# Designing an antibody Fv against Helicobacter ClpB

The target was a sequence from Helicobacter ClpB, a chaperone that helps untangle aggregated proteins. The site was a helical surface rich in arginine and lysine.

Target sequence: MNYGLVMELQMIKVIFLEEQAKNAKRISQLDKAIRLCVSQEDAKGAKATRMEQAEYLKWDNLCNRMLMILNRKIRRLGEKDNG

Starting Fv (VH and VL): VH: QVQLPESGPRLVKPSETLSLTCSVSGESISSDDYQWTWIRQHPGKGLEWIGNINNTGRTLYSPSLKTRLTISIDTSKNQFYLRLNSATAADTAVYYCARLGPDEVDDDFADFIMDVWGQGTTVTVSS VL: DIVMTQSPLSLPVTPGEPASISCRSSQSLLLDPDNNFLDWYLQKPGQSPQLLIYLAYSRASGVPDRFSGSGSGTYFTLKISRVEAEDVGVYYCMQTLQYPYTFGQGTKVEIK

Predicted complex (target, then binder):
Amino acid sequence: MNYGLVMELQMIKVIFLEEQAKNAKRISQLDKAIRLCVSQEDAKGAKATRMEQAEYLKWDNLCNRMLMILNRKIRRLGEKDNG
Amino acid sequence: QVQLPESGPRLVKPSETLSLTCSVSGESISSDDYQWTWIRQHPGKGLEWIGNINNTGRTLYSPSLKTRLTISIDTSKNQFYLRLNSATAADTAVYYCARLGPDEVDDDFADFIMDVWGQGTTVTVSS
Amino acid sequence: DIVMTQSPLSLPVTPGEPASISCRSSQSLLLDPDNNFLDWYLQKPGQSPQLLIYLAYSRASGVPDRFSGSGSGTYFTLKISRVEAEDVGVYYCMQTLQYPYTFGQGTKVEIK
Repeated sequence: MNYGLVMELQMIKVIFLEEQAKNAKRISQLDKAIRLCVSQEDAKGAKATRMEQAEYLKWDNLCNRMLMILNRKIRRLGEKDNG
Repeated sequence: QVQLPESGPRLVKPSETLSLTCSVSGESISSDDYQWTWIRQHPGKGLEWIGNINNTGRTLYSPSLKTRLTISIDTSKNQFYLRLNSATAADTAVYYCARLGPDEVDDDFADFIMDVWGQGTTVTVSS
Repeated sequence: DIVMTQSPLSLPVTPGEPASISCRSSQSLLLDPDNNFLDWYLQKPGQSPQLLIYLAYSRASGVPDRFSGSGSGTYFTLKISRVEAEDVGVYYCMQTLQYPYTFGQGTKVEIK
């Protein structure tokens, strides 16, 4: 009987899904900012903005990995209950 | 056994759209355990990651290709797709699809690996 | 992007002898003190790439124990303790710390 644990994992999953949505929005905003810097020949601005975006790309990768781990764990707990 | 055959035209003219299909067999592409990946290998160079898509259609694209790239998924056909607009000679490559996901063995600290690859399909962009 | 640089690009080997391939990254691949997001792949002639080592040190399922990974941060090594004829092909390192995932340029291992 792992209903309480499955519920806790589902709640944690929601947190990472919300972070993933925030990351996607911020990455998109920074894409637009980079294109603007390039069009204005602002090399320093483009570099700084790419550096900021890299941190969100790293965080997005980590959020994605956490979600896949959570999905697997929830699935395996469901298999143990059925077996 | 999971298999990921790639298919599509082998010759694409410059400025046209490169379109490929990855057909997944041996498991459901609607699973939320995995992401589905496109990778290409340039002649005499090396491997380049193109992008991923998950079962809900969320995509991640290589920034260098993003403006020309669309990856899509059809869970009812168990397939995912690559479209690359405005093809140039630089897009000539062997294209692979691959499965990205947790190591099958370890529940406690899963790593993310590309453990299943297609056989690859060669696409030449030439007039 | 994180640039991955392999050395050597060509490695002729004699069966039974050890071989070593290095990979440098333009940024640290550590997420935390213990986890380096660095994988090694082998592409045998006429085949798709296959995973050898993940998280710098862990052998993938079915990979012989003559393959080992070492290094940390920005410098990594793949070692083959005793090369066999079936080990020929192109070896690639790849970082999975951040998008876009990037590969080294490859090391071609061949029997001399």

Binder residues carry the prefix H: (heavy chain) or L: (light chain), and unprefixed residues belong to the target. Numbering is sequential along each chain and follows no antibody scheme. All structures were predicted and all effects came from comparing the modelled interfaces, so nothing was measured.

In the starting model, the acidic CDR-H1 and CDR-H3 loops met Arg72, Arg75 and Arg76, H:Phe112 covered Met68 and Ile69, and CDR-L3 gathered around Asn61. Each variant was built on and compared with the best design so far, called the parent.

## 1. H:L100M + H:F112S + L:T96D + L:Y99N

The predicted binding verdict for these substitutions was much worsened. In the parent, H:Phe112 lay against Arg65, Met68 and Ile69, and H:Leu100 grazed Met68. L:Thr96 made backbone hydrogen bonds with Asn61 and Arg65, and L:Tyr99 rested on Asn61. The variant had no reliable pose. Removing both aromatic rings may have stripped away too much packing, but no substitution was tested alone.

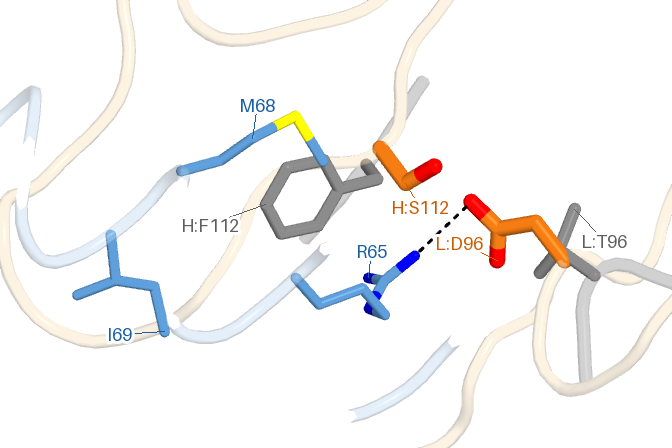
H:F112S and L:T96D, with old side chains in gray, new ones in orange, and target Arg65, Met68 and Ile69 in blue. In every panel, a dashed line is a polar contact in that particular model; the text follows the consensus of the predictions, so the two can differ.

## 2. H:Q35S + H:D107P + H:F112E + L:T96S

With these substitutions made, the parent was predicted to remain by far the better binder. H:Gln35 had hydrogen-bonded to Asn64, and H:Asp107 had formed salt bridges with Arg72 and Arg76. The variant could not be placed with confidence. Proline removed a charge, and glutamate put one where H:Phe112 had met hydrophobic side chains; either could have contributed.

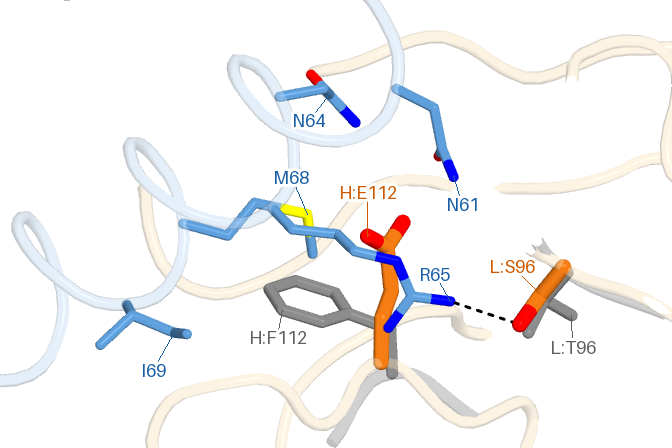
H:F112E and L:T96S with target Asn61, Asn64, Arg65, Met68 and Ile69.

## 3. H:Y34D

The verdict on H:Y34D was reduced binding in the model. Tyrosine and aspartate both only brushed Met68, but the backbone hydrogen bond between H:Glu104 and Arg72 disappeared. This suggested an indirect role for the ring, perhaps in supporting CDR-H3.

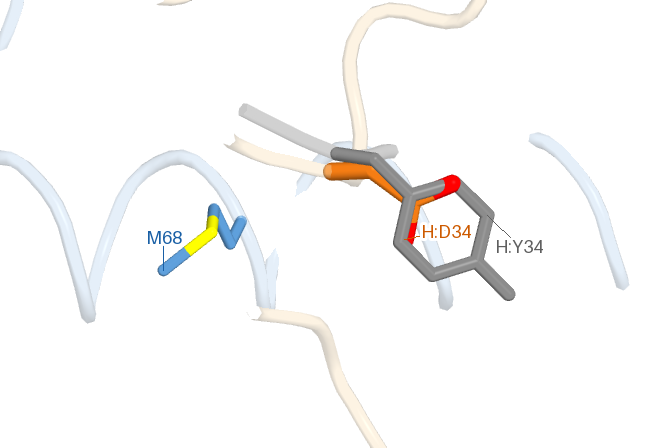
H:Y34D with target Met68.

## 4. H:N54F

For H:N54F, the predicted outcome was a large gain of affinity. The CDR-H2 asparagine had made no consistent contact, whereas phenylalanine packed against Asn64 and Met68. The ring probably filled unused space, and methionine is a good partner for aromatic side chains.

Elsewhere, Asn64 exchanged its hydrogen bond with H:Gln35 for one with H:Arg58, L:Tyr99 settled against Asp60, and L:Tyr101 gained a hydrogen bond to Arg65. This variant became the parent.

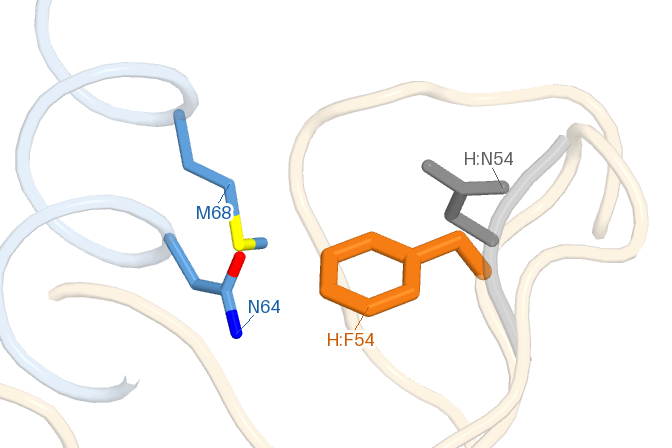
H:N54F with target Asn64 and Met68.

## 5. H:D32I + H:F54Y + L:Q98I

These substitutions gave a much worse predicted binder. In the parent, H:Asp32 touched Asn71 and paired with Arg75, H:Phe54 covered Asn64 and Met68, and L:Gln98 lay against Lys58. No dependable pose emerged. The isoleucines may have suited their basic neighbours poorly, and the effect of the added tyrosine hydroxyl could not be separated from theirs.

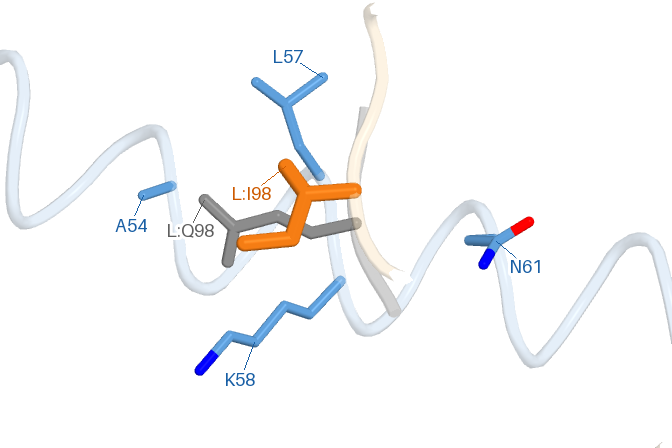
L:Q98I with target Ala54, Leu57, Lys58 and Asn61.

## 6. L:Y101H

The L:Y101H variant was classified as strongly affinity-reducing in the prediction. This CDR-L3 tyrosine had packed against Asn61 and hydrogen-bonded to both Asn61 and Arg65. The shorter histidine probably could not span the same distance, although the model was too uncertain to show its contacts.

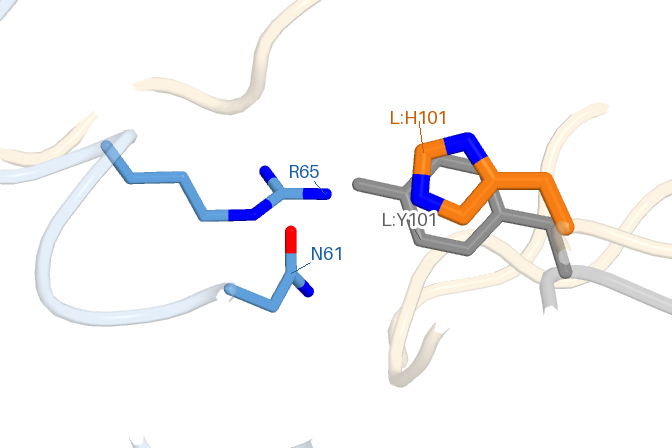
L:Y101H with target Asn61 and Arg65.

## 7. H:D32I + H:D103E + H:D107E

The computed binding verdict for this combination was greatly worsened. H:Asp32 had paired with Arg75, H:Asp103 had made a backbone hydrogen bond with Arg72, and H:Asp107 had only skimmed Ile69, Arg72 and Arg76. No trustworthy pose was found. The glutamates preserved charge, making the lost acid at H:32 a plausible cause, but their extra length could also have disturbed CDR-H3.

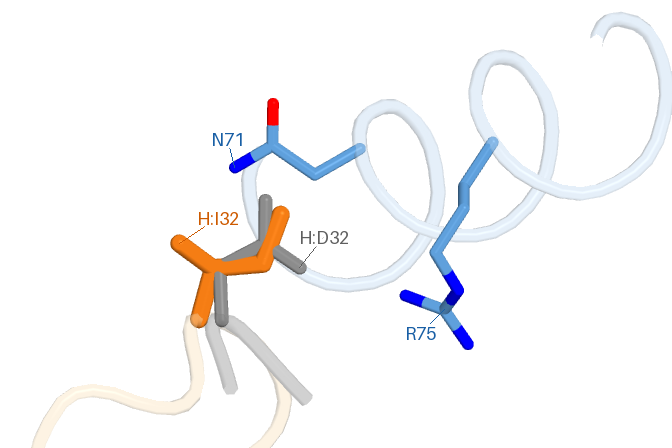
H:D32I with target Asn71 and Arg75.

## 8. H:Q35H + H:L60I + H:L100V + H:F112M

With this set in place, the parent was expected to stay the better binder. H:Met112 kept the phenylalanine's contacts with Arg65 and Met68 but missed Ile69. H:His35 touched Met68 more lightly than glutamine had, and H:Val100 lost leucine's faint contact with it. H:Ile60, like leucine, grazed Asp60 and Asn64.

H:Asp111 gained a salt bridge to Arg72, while L:Tyr101 lost its hydrogen bond to Arg65. Thinner packing around Met68 and Ile69 may have outweighed the new charge pair.

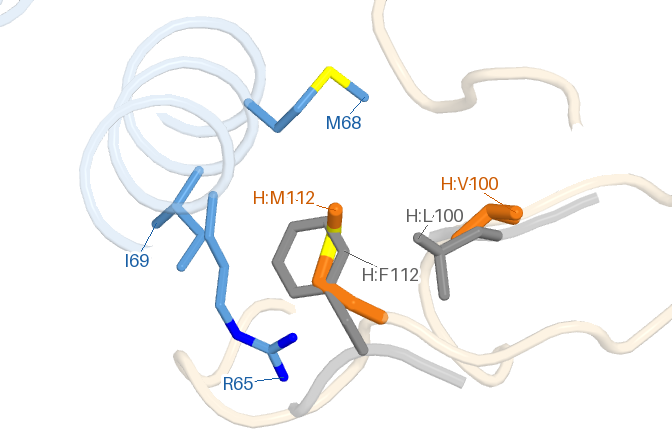
H:F112M and H:L100V with target Arg65, Met68 and Ile69.

## 9. H:D32E + H:D33G + H:L100V

The verdict on these substitutions was sharply reduced predicted binding. Both CDR-H1 aspartates had formed salt bridges with Arg75, and H:Leu100 had brushed Met68. The variant had no convincing pose. Lengthening one acid and replacing the other with flexible glycine may have disrupted the pairing with Arg75, though the valine could have contributed too.

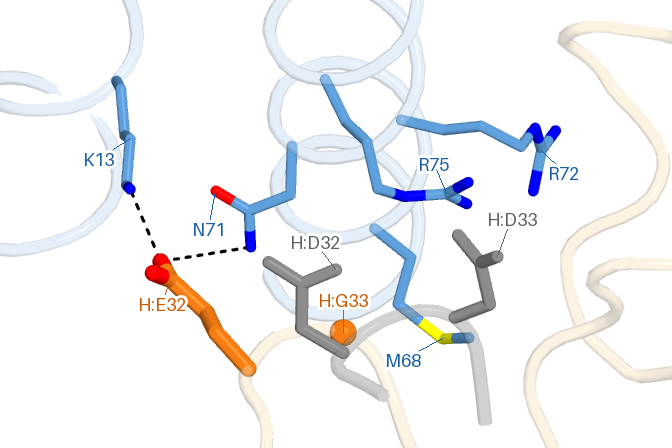
H:D32E and H:D33G with target Lys13, Met68, Asn71, Arg72 and Arg75.

## 10. L:F37V

For L:F37V, the predicted outcome was a large loss of affinity. The local contacts did not explain it: this CDR-L1 phenylalanine only grazed Arg65 in the parent, whereas valine packed against it.

Elsewhere, packing was lost between H:Phe54 and Met68, H:Phe112 and Ile69, and L:Tyr99 and Leu57. CDR-H1 gained hydrogen bonds to Asn71 and Arg72, and H:Phe112 reached Asn64. The ring at L:37 may have helped hold neighbouring loops in position for hydrophobic packing.

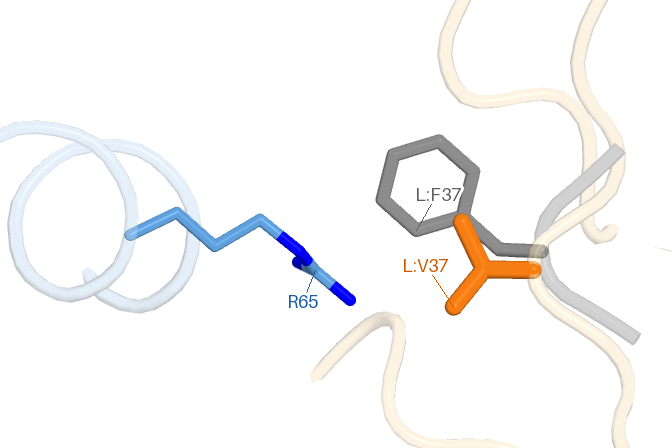
L:F37V with target Arg65.

## 11. H:R58Y + H:P102L + L:L97I

These substitutions gave a better predicted binder. H:Arg58 had touched Gln20, paired with Asp60 and hydrogen-bonded to Asn64. Tyrosine instead lay across Gln20 and Ala24 and hydrogen-bonded to Asp60. H:Leu102 kept proline's contact with Arg72 and extended to Met68 and Ile69. L:Ile97 retained the backbone bond with Asn61 but no longer packed against Lys58.

H:Glu104 gained a salt bridge to Arg72 and H:Asp32 a backbone bond with Asn71, while H:Phe112 left Ile69 and CDR-L3 lost its hydrogen bonds to Arg65. Broader nonpolar packing plausibly helped, but the gain belonged to the set. This variant became the parent.

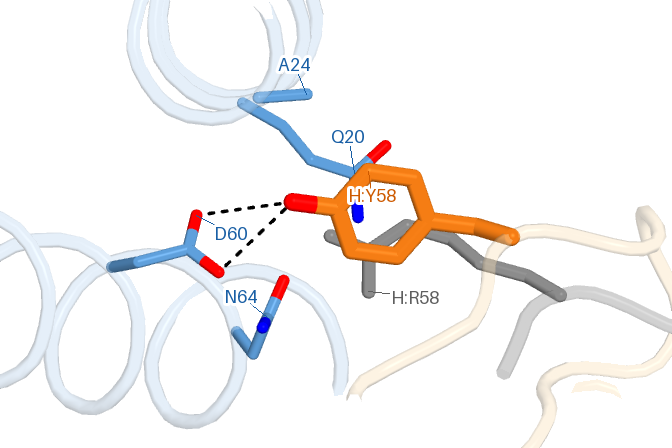
H:R58Y with target Gln20, Ala24, Asp60 and Asn64.

## 12. H:Y58W + H:L60M + H:L102P

This variant was classified as affinity-reducing in the model. H:Trp58 added Ala21 to tyrosine's contacts but lost the hydrogen bond to Asp60, and H:Met60 stayed as peripheral as leucine. Restoring H:Pro102 gave up Met68 and Ile69 while adding a backbone bond with Arg72.

CDR-H3 also rearranged its contacts: H:Phe109 reached Met66 and Ile69, H:Asp107 replaced H:Asp108 at Lys73, and H:Glu104 lost its salt bridge to Arg72. The new contacts apparently did not repay those lost.

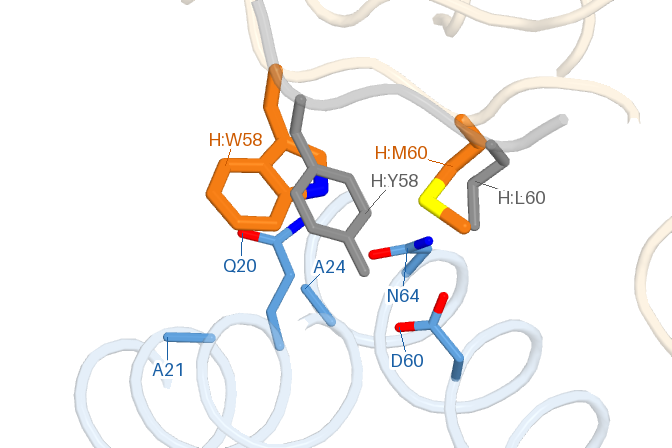
H:Y58W and H:L60M with target Gln20, Ala21, Ala24, Asp60 and Asn64.

## 13. H:Q35H

The predicted binding verdict for H:Q35H alone was worsened. Histidine packed against Met68 as glutamine had, so the cost seemed indirect. H:Phe112 gained contact with Asn64, but H:Phe54 lost it, H:Tyr58 left Ala24, and L:Tyr99 left Asp60. The rigid imidazole may have nudged these aromatic residues out of place.

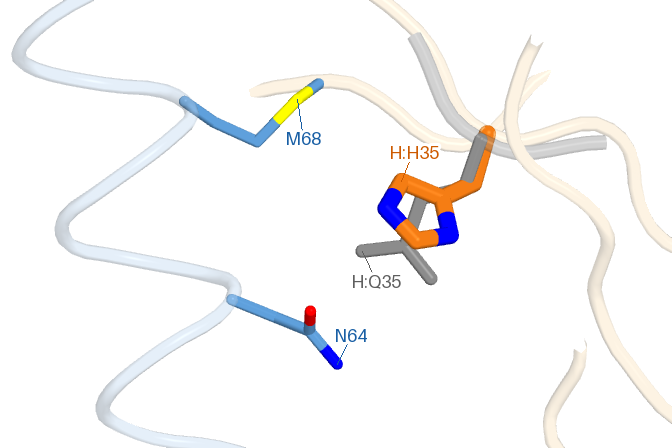
H:Q35H with target Asn64 and Met68.

## 14. H:Q35H + H:L60I + H:L100I + H:F112M

With these substitutions made, the parent was predicted to be outperformed as a binder. The contacts offered little explanation. Like their predecessors, H:His35 packed against Met68, H:Ile100 brushed it, and H:Met112 covered Arg65 and Met68. H:Ile60 grazed Asp60 but no longer Asn64, and H:Phe54 lost its packing with Met68.

Because H:Q35H alone had been unfavourable on this parent, its companions evidently compensated for it or changed its fit. Variant 8 had carried nearly the same set, but with valine at H:100 and on an earlier parent. The larger isoleucine may have mattered, or H:Leu102 may have made the H:112 ring dispensable by covering Ile69. This variant became the parent.

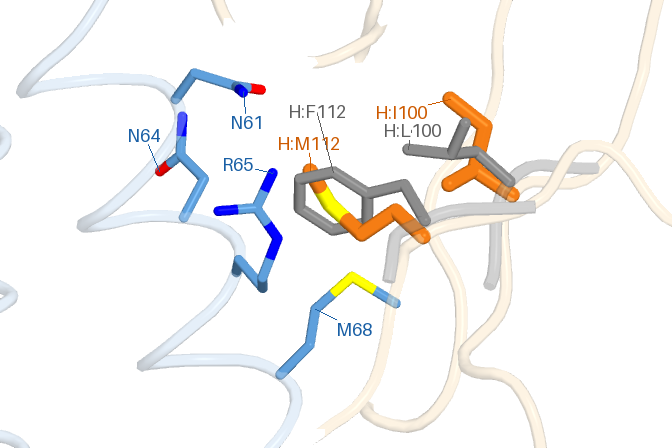
H:F112M and H:L100I with target Asn61, Asn64, Arg65 and Met68.

## 15. H:Y58I + H:L102F + L:Y101R

The verdict on this combination was greatly reduced predicted binding. H:Tyr58 had hydrogen-bonded to Asp60, H:Leu102 had fitted against Met68, Ile69 and Arg72, and L:Tyr101 had hydrogen-bonded to Asn61. The complex could not be modelled reliably. Possible causes were the missing hydroxyl at H:58, crowding at H:102 and a new positive charge near Arg65.

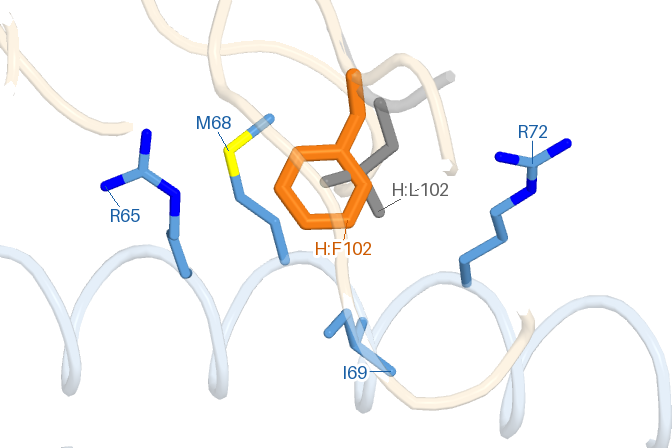
H:L102F with target Arg65, Met68, Ile69 and Arg72.

## Final design

Variant 14 was the best overall, carrying H:Q35H + H:N54F + H:R58Y + H:L60I + H:L100I + H:P102L + H:F112M + L:L97I. Its interface was modelled with confidence, and it was predicted to bind far better than the starting Fv.

Final sequence: VH: QVQLPESGPRLVKPSETLSLTCSVSGESISSDDYHWTWIRQHPGKGLEWIGNIFNTGYTIYSPSLKTRLTISIDTSKNQFYLRLNSATAADTAVYYCARIGLDEVDDDFADMIMDVWGQGTTVTVSS VL: DIVMTQSPLSLPVTPGEPASISCRSSQSLLLDPDNNFLDWYLQKPGQSPQLLIYLAYSRASGVPDRFSGSGSGTYFTLKISRVEAEDVGVYYCMQTIQYPYTFGQGTKVEIK

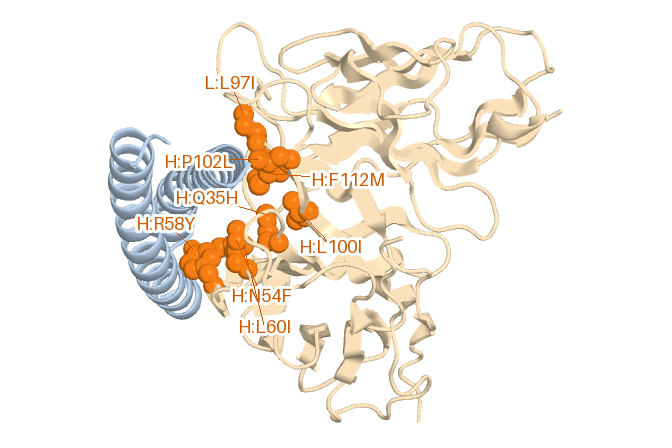
The final complex, with the target in pale blue, the binder in pale orange and side chains that differ from the start as orange spheres.

## What the predictions favoured

The predictions favoured hydrophobic packing around Asn64, Met68 and Ile69. Phenylalanine at H:54 was the only substitution shown to help alone. Leucine at H:102 and methionine at H:112 succeeded within combinations, as did tyrosine at H:58, which offered a ring to Gln20 and Ala24 and a hydrogen bond to Asp60.

Around that centre, the preferred design kept acids facing the basic patch: H:Asp33 at Arg75, with H:Asp32 alongside, and H:Glu104, H:Asp107 and H:Asp108 among Arg72, Lys73 and Arg76. Framework H:Lys66 paired with Asp31. CDR-L3 held Asn61 through backbone bonds at L:96 and L:97 and tyrosines at L:99 and L:101.

The models argued against smaller replacements for L:Tyr101, L:Phe37 and H:Tyr34, even where the ring hardly touched the target. Combinations that removed a CDR-H1 acid at H:32 or H:33, or made H:112 polar, also fared badly. Histidine at H:35 was unfavourable alone and was carried forward only together with H:Ile60, H:Ile100 and H:Met112.